A minibinder for a Methanosphaera flavodoxin-like protein

An exposed phenylalanine marks the site on this target, a flavodoxin-like domain-containing protein from Methanosphaera. Its ring projects from a largely hydrophobic helix face, with basic residues at the edges and a cluster of loops alongside. All structures and binding effects described here are computed, not measured.

Target sequence: MMDLVVYYSRTENTKKVAECIKDELEADILEVKDKKNRSGPIQFLIGGFDALRGNDTTISYDAVDLKQYDTVYIGTPVWASRPAPAIVKFINENDFAGVNCVTFATMGGSGGEATTNVMNYAIISQGGSVDRSFSIAIKNDSDIEALTKEALENQ

Starting binder: MEKLKLTKEEKEILIKVAEIILAALDEDDMTEEEYKELKKLIKENPDDFGELDEEDFKEFKEFYKEIQ

That phenylalanine is target Phe49, which the starting binder surrounds with side chains from helices 1 and 4. Binder helices 2 and 3 cover the start of the same target helix, while the loop after helix 1 reaches toward target Trp79. Target residues are always labelled as such, and all others belong to the binder. Each round edits the baseline, meaning the best design so far.

1. The edits p.Ala24Gly, p.Glu27Ser and p.Leu52Ala together come out far behind in the prediction. In the baseline, Ala24 in helix 1 rests on target Ala80, loop residue Glu27 forms a salt bridge with target Lys139, and Leu52, in a later loop, covers target Ile46. The variant cannot be placed reliably. Lost hydrophobic surface or a more flexible helix could be responsible, but the effects cannot be separated.

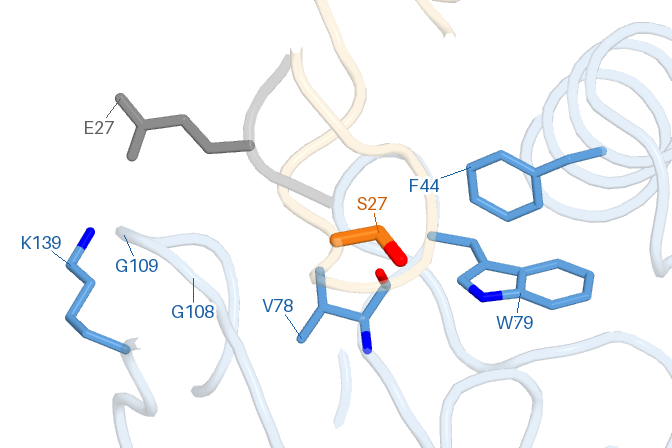
The p.Glu27Ser edit, overlaid on the baseline pose near target Gly108, Gly109 and Lys139, with the old side chain gray, the new one orange and target residues blue. Dashes in these pictures mark polar contacts in a single prediction; the text follows the consensus of the predictions, so the two can differ.

2. On its own, p.Asp29Asn is predicted to be very harmful. Asp29, in the loop after helix 1, hydrogen bonds to target Thr11 and Trp79 and, through its backbone, to target Arg10. Asparagine engages target Asn13 instead, and nearby Leu25 loses its contact with target Trp79. Since the size hardly changes, these target loops probably prefer a charged carboxylate to a neutral amide.

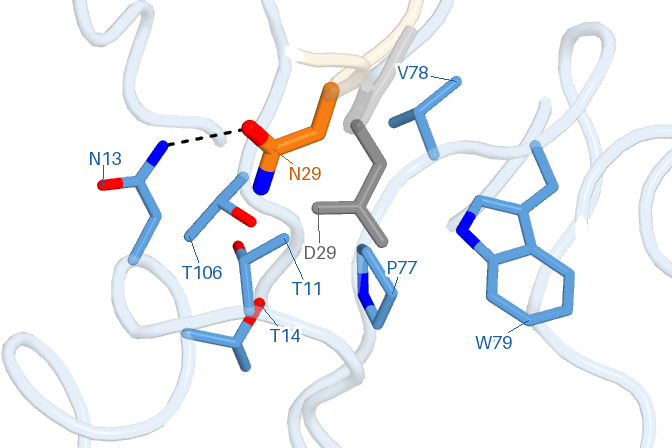
The p.Asp29Asn edit among target Thr11, Asn13, Pro77 and Trp79.

3. Combining p.Met30Trp, p.Phe60Lys and p.Glu66Trp is predicted to be strongly harmful. Loop residue Met30 originally lies against target Phe44, while in helix 4 Phe60 meets target Phe49 and Glu66 pairs with target Arg53. No dependable pose emerges. Plausible costs include crowding from the tryptophans, a charge in the hydrophobic patch and a lost salt bridge.

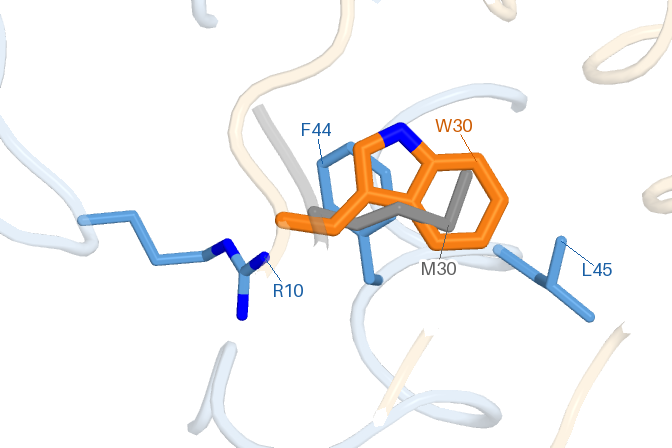
The p.Met30Trp edit beside target Arg10, Phe44 and Leu45.

4. With p.Asp48Tyr in helix 3, the design falls far behind in the prediction. The tyrosine packs against target Ile42, which aspartate only grazes, and the backbone of Glu27 and Asp28 gains hydrogen bonds to target Gly108, Gly109 and Ser110. However, Leu38 leaves target Ile42, and Asp29 loses packing against target Thr11 and Phe44. The large ring may shift the binder at a cost the new contacts cannot repay.

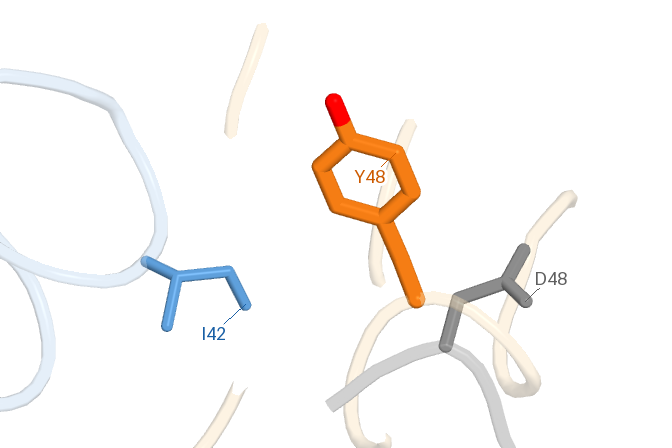
The p.Asp48Tyr edit next to target Ile42.

5. The loop edit p.Asp28Ser comes out ahead in the prediction and enters the baseline. Serine gives up packing against target Val78, keeps the hydrogen bond to the backbone of target Ala80 and adds a main-chain bond to target Gly108. Glu27 gains backbone bonds to target Gly109 and Ser110, although Asp29 lets go of target Thr11. A small, neutral side chain seems to help the loops settle together.

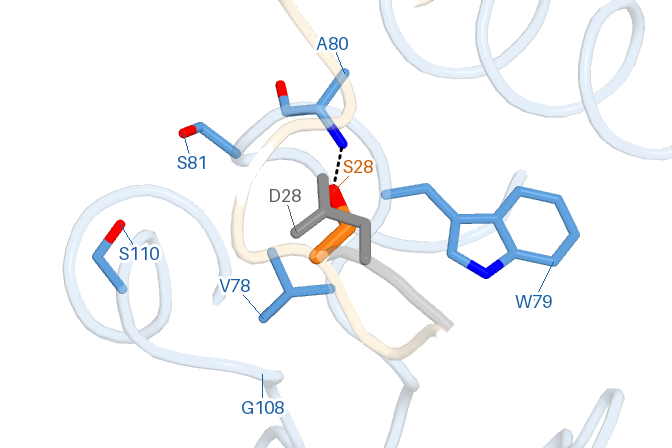
The p.Asp28Ser edit with target Val78, Ala80, Gly108 and Ser110.

6. In helix 2, p.Glu34Gln is predicted to be very harmful. Glu34 forms a salt bridge with target Arg10, and the glutamine variant has no trustworthy placement. Glutamine preserves the length and can still hydrogen bond, so the missing negative charge is the likely cause.

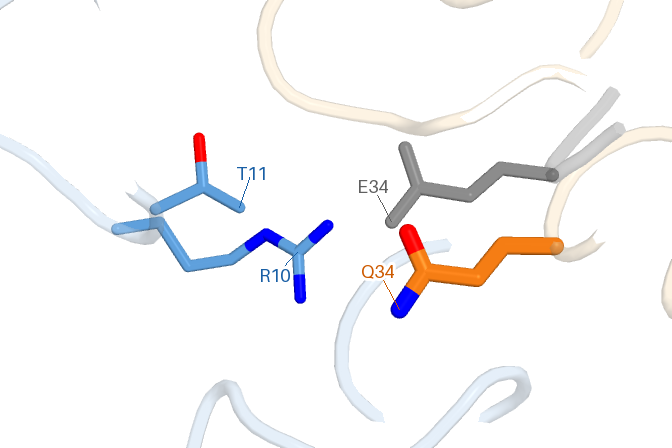
The p.Glu34Gln edit near target Arg10 and Thr11.

7. The set p.Ala24Gly, p.Glu27Ile and p.Ser28Asp lands far behind in the prediction. Gly24 gains a backbone bond to target Ala80, but Ile27 keeps none of the hydrogen bonds Glu27 makes with target Gly108 through Ser110. Asp28 merely rests against target Gly108, and Leu25 loses target Gly48 and Trp79. Undoing round 5 probably contributes, and a branched isoleucine may also hinder close backbone pairing.

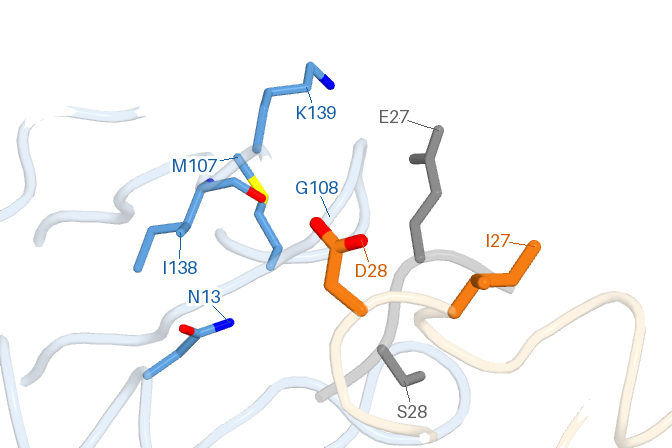
The p.Ser28Asp and p.Glu27Ile edits near target Asn13, Met107 and Gly108, with the baseline binder overlaid on the new pose.

8. Together, p.Ile21His, p.Leu22Phe and p.Glu66Ile are predicted to be highly harmful. In baseline helix 1, Ile21 sits over target Leu45, Gly48 and Phe49, while Leu22 only brushes target Leu45. The variant's pose is uncertain. A polar histidine may suit this nonpolar spot poorly, and isoleucine cannot replace the Glu66 salt bridge to target Arg53.

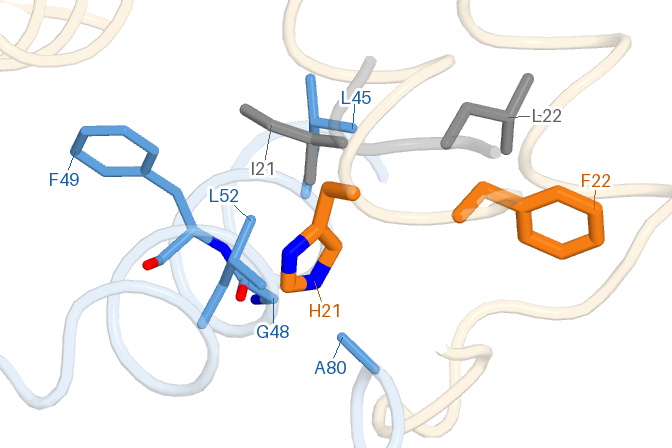
The p.Ile21His and p.Leu22Phe edits, overlaid on the baseline pose by target Leu45, Gly48 and Phe49.

9. The prediction puts p.Glu34Asp, p.Leu52Trp and p.Asp56Glu far behind the baseline. Glu34 and helix 4 residue Asp56 normally pair with target Arg10 and Lys36, respectively, and Leu52 touches target Ile46. Without a reliable pose, the new contacts are unknown. Both acids keep their charge, so their altered reach or the bulk of tryptophan may be at fault.

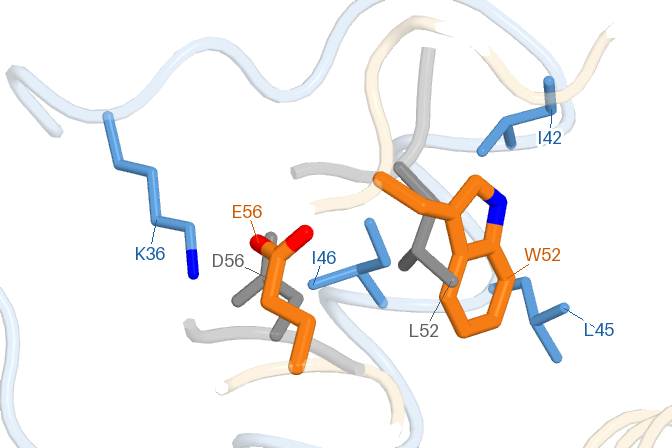
The p.Asp56Glu and p.Leu52Trp edits with target Lys36, Ile42 and Ile46.

10. The single edit p.Phe63Gln is predicted to be very harmful. From helix 4, Phe63 lies against target Phe49 and Arg53, offering a flat surface suited to both a ring and an arginine. The variant finds no convincing position, which suggests that a flexible polar side chain cannot supply this packing.

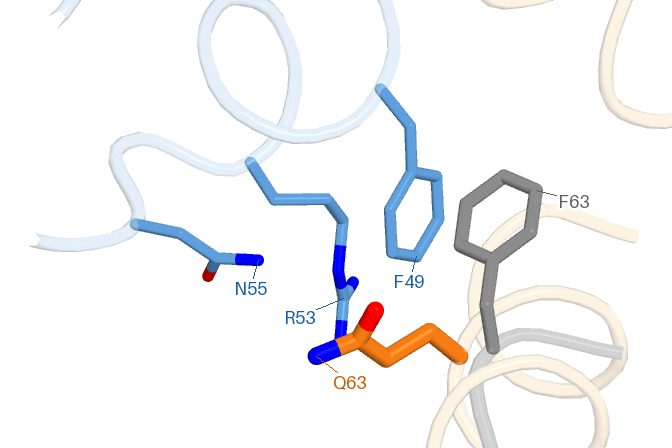
The p.Phe63Gln edit, overlaid on the baseline pose beside target Phe49, Arg53 and Asn55.

11. A variant carrying p.Leu25Phe, p.Phe60Tyr and p.Glu66Asp comes out far behind in the prediction. Leu25, at the end of helix 1, fits among target Phe44, Leu45, Gly48 and Trp79, where a rigid ring may be too large. Tyrosine adds a hydroxyl near target Phe49, and aspartate shortens the reach toward target Arg53. Any of these could matter, as the pose is unresolved.

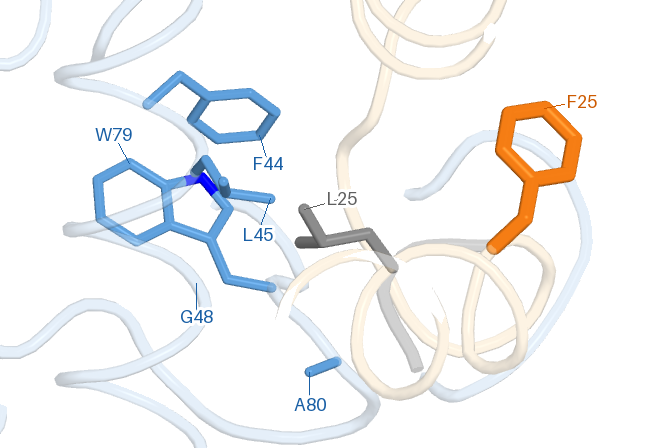
The p.Leu25Phe edit, overlaid on the baseline pose among target Phe44, Leu45, Gly48 and Trp79.

12. Applying p.Ala24Lys, p.Asp48Asn and p.Leu52Pro is predicted to be strongly harmful. Lys24 gains packing against target Leu52, but Asn48 makes no lasting contact and Pro52 scarcely reaches target Ile46. Leu25 also slips off target Gly48. Thinner coverage of the target helix is a possible explanation, perhaps compounded by proline constraining its loop.

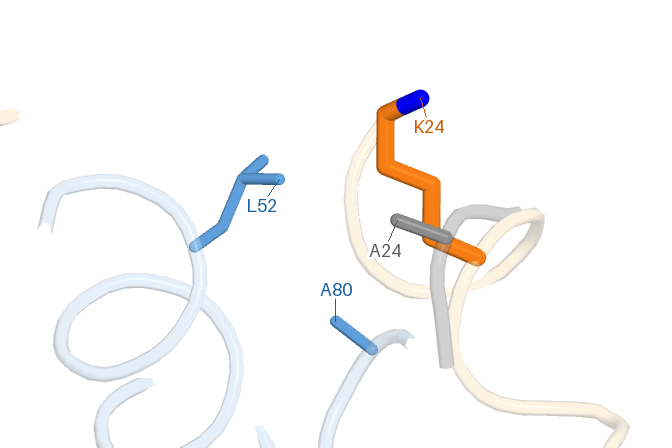
The p.Ala24Lys edit near target Leu52 and Ala80.

13. The edits p.Glu27Gly, p.Leu38Ile and p.Phe60Met are predicted to be helpful, and all are carried forward. Gly27 retains the backbone bonds to target Gly108, Gly109 and Ser110, so that pairing does not require the glutamate side chain. Ile38 in helix 2 still meets target Pro41, now joined by Glu37, and Met60 still covers target Phe49. Glycine may relax the loop, but these similar contacts do not reveal which edit helps.

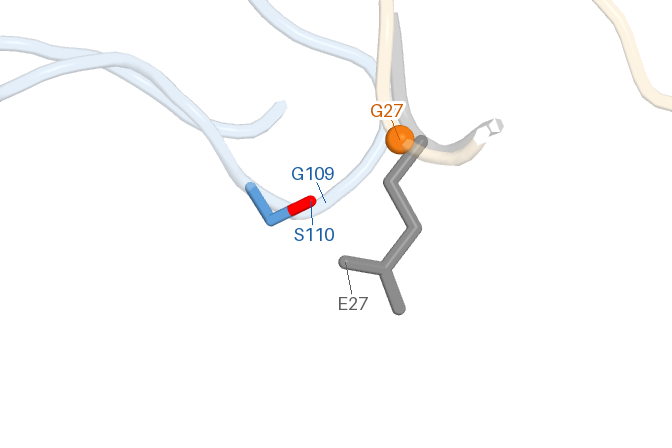
The p.Glu27Gly edit alongside target Gly109 and Ser110.

14. With p.Glu34Ala, p.Asp56Asn and p.Glu66Met, the design comes out far behind in the prediction. The salt bridges to target Arg10, Lys36 and Arg53 all disappear. Ala34 picks up target Phe44, and Asn56 stays on target Ile46 while removing a like charge near target Asp50. Those compensations appear too small to replace charge pairing around the rim.

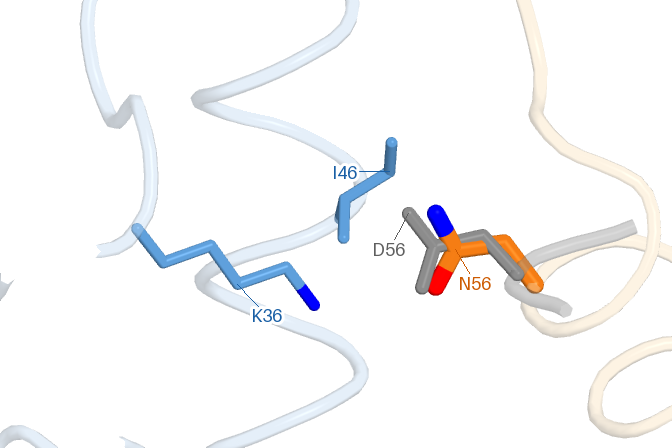
The p.Asp56Asn edit beside target Lys36 and Ile46.

15. The combination of p.Met1Pro, p.Ile21Val and p.Leu41Val comes out ahead in the prediction and becomes the baseline. Position 1 has no stable target contact either way. Val21 keeps target Leu45, Gly48 and Phe49, and Val41 in helix 2 keeps target Pro41 and Ile42. Val17, Ala18 and Ala24 gain packing against target Phe49, Leu45 and Leu52, respectively. Smaller side chains may let helix 1 sit closer, though no edit is tested alone.

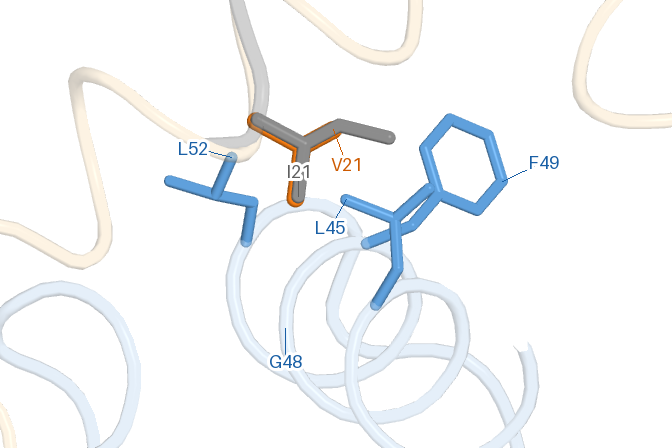
The p.Ile21Val edit with target Leu45, Gly48, Phe49 and Leu52.

16. Taken together, p.Ile38Leu, p.Asp48Glu and p.Leu52Ala are predicted to be harmful. Leu38 holds target Pro41 but loses target Leu45, and Ala52 only skims target Ile42 and Ile46, which leucine covers. Binder Glu48 and Phe49 gain contact with target Ile42, apparently without making up for the lost hydrophobic packing.

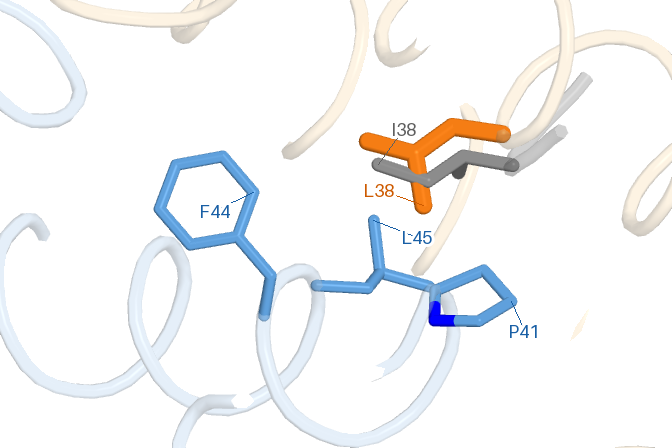
The p.Ile38Leu edit near target Pro41, Phe44 and Leu45.

The best design is the round 15 baseline, which comes out far ahead of the start in the prediction and has a confidently modelled interface. It carries p.Met1Pro, p.Ile21Val, p.Glu27Gly, p.Asp28Ser, p.Leu38Ile, p.Leu41Val and p.Phe60Met.

Final binder: PEKLKLTKEEKEILIKVAEIVLAALDGSDMTEEEYKEIKKVIKENPDDFGELDEEDFKEMKEFYKEIQ

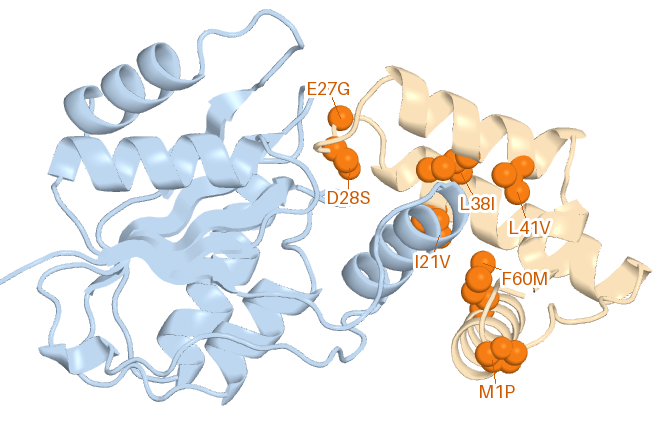
The final complex, with the target pale blue, the binder pale orange and side chains that differ from the start as orange spheres.

The predictions favor a closely fitted hydrophobic surface along the target helix from Pro41 to Arg53. Around target Phe49, that means an aromatic ring at binder position 63, a compact aliphatic residue at 21 and a nonpolar one, such as methionine, at 60. Leu25, Ile38, Val41 and Leu52 extend the cover. Only Phe63 is tested alone, so the other preferences are less certain.

Against the target loops, the predictions favor glycine at binder position 27 and serine at 28, with their backbone paired to target Gly108 through Ser110, followed by aspartate at 29. At the rim they favor acids: Glu34 opposite target Arg10 and, on evidence from combined edits, Asp56 and Glu66 opposite target Lys36 and Arg53.

The clearest changes to avoid are neutralizing Asp29 or Glu34, replacing Phe63 with a polar amide and placing tyrosine at 48. Grouped edits also caution against replacing binder Leu52 or Glu66, enlarging Leu25, or adding polarity at 21 or 60.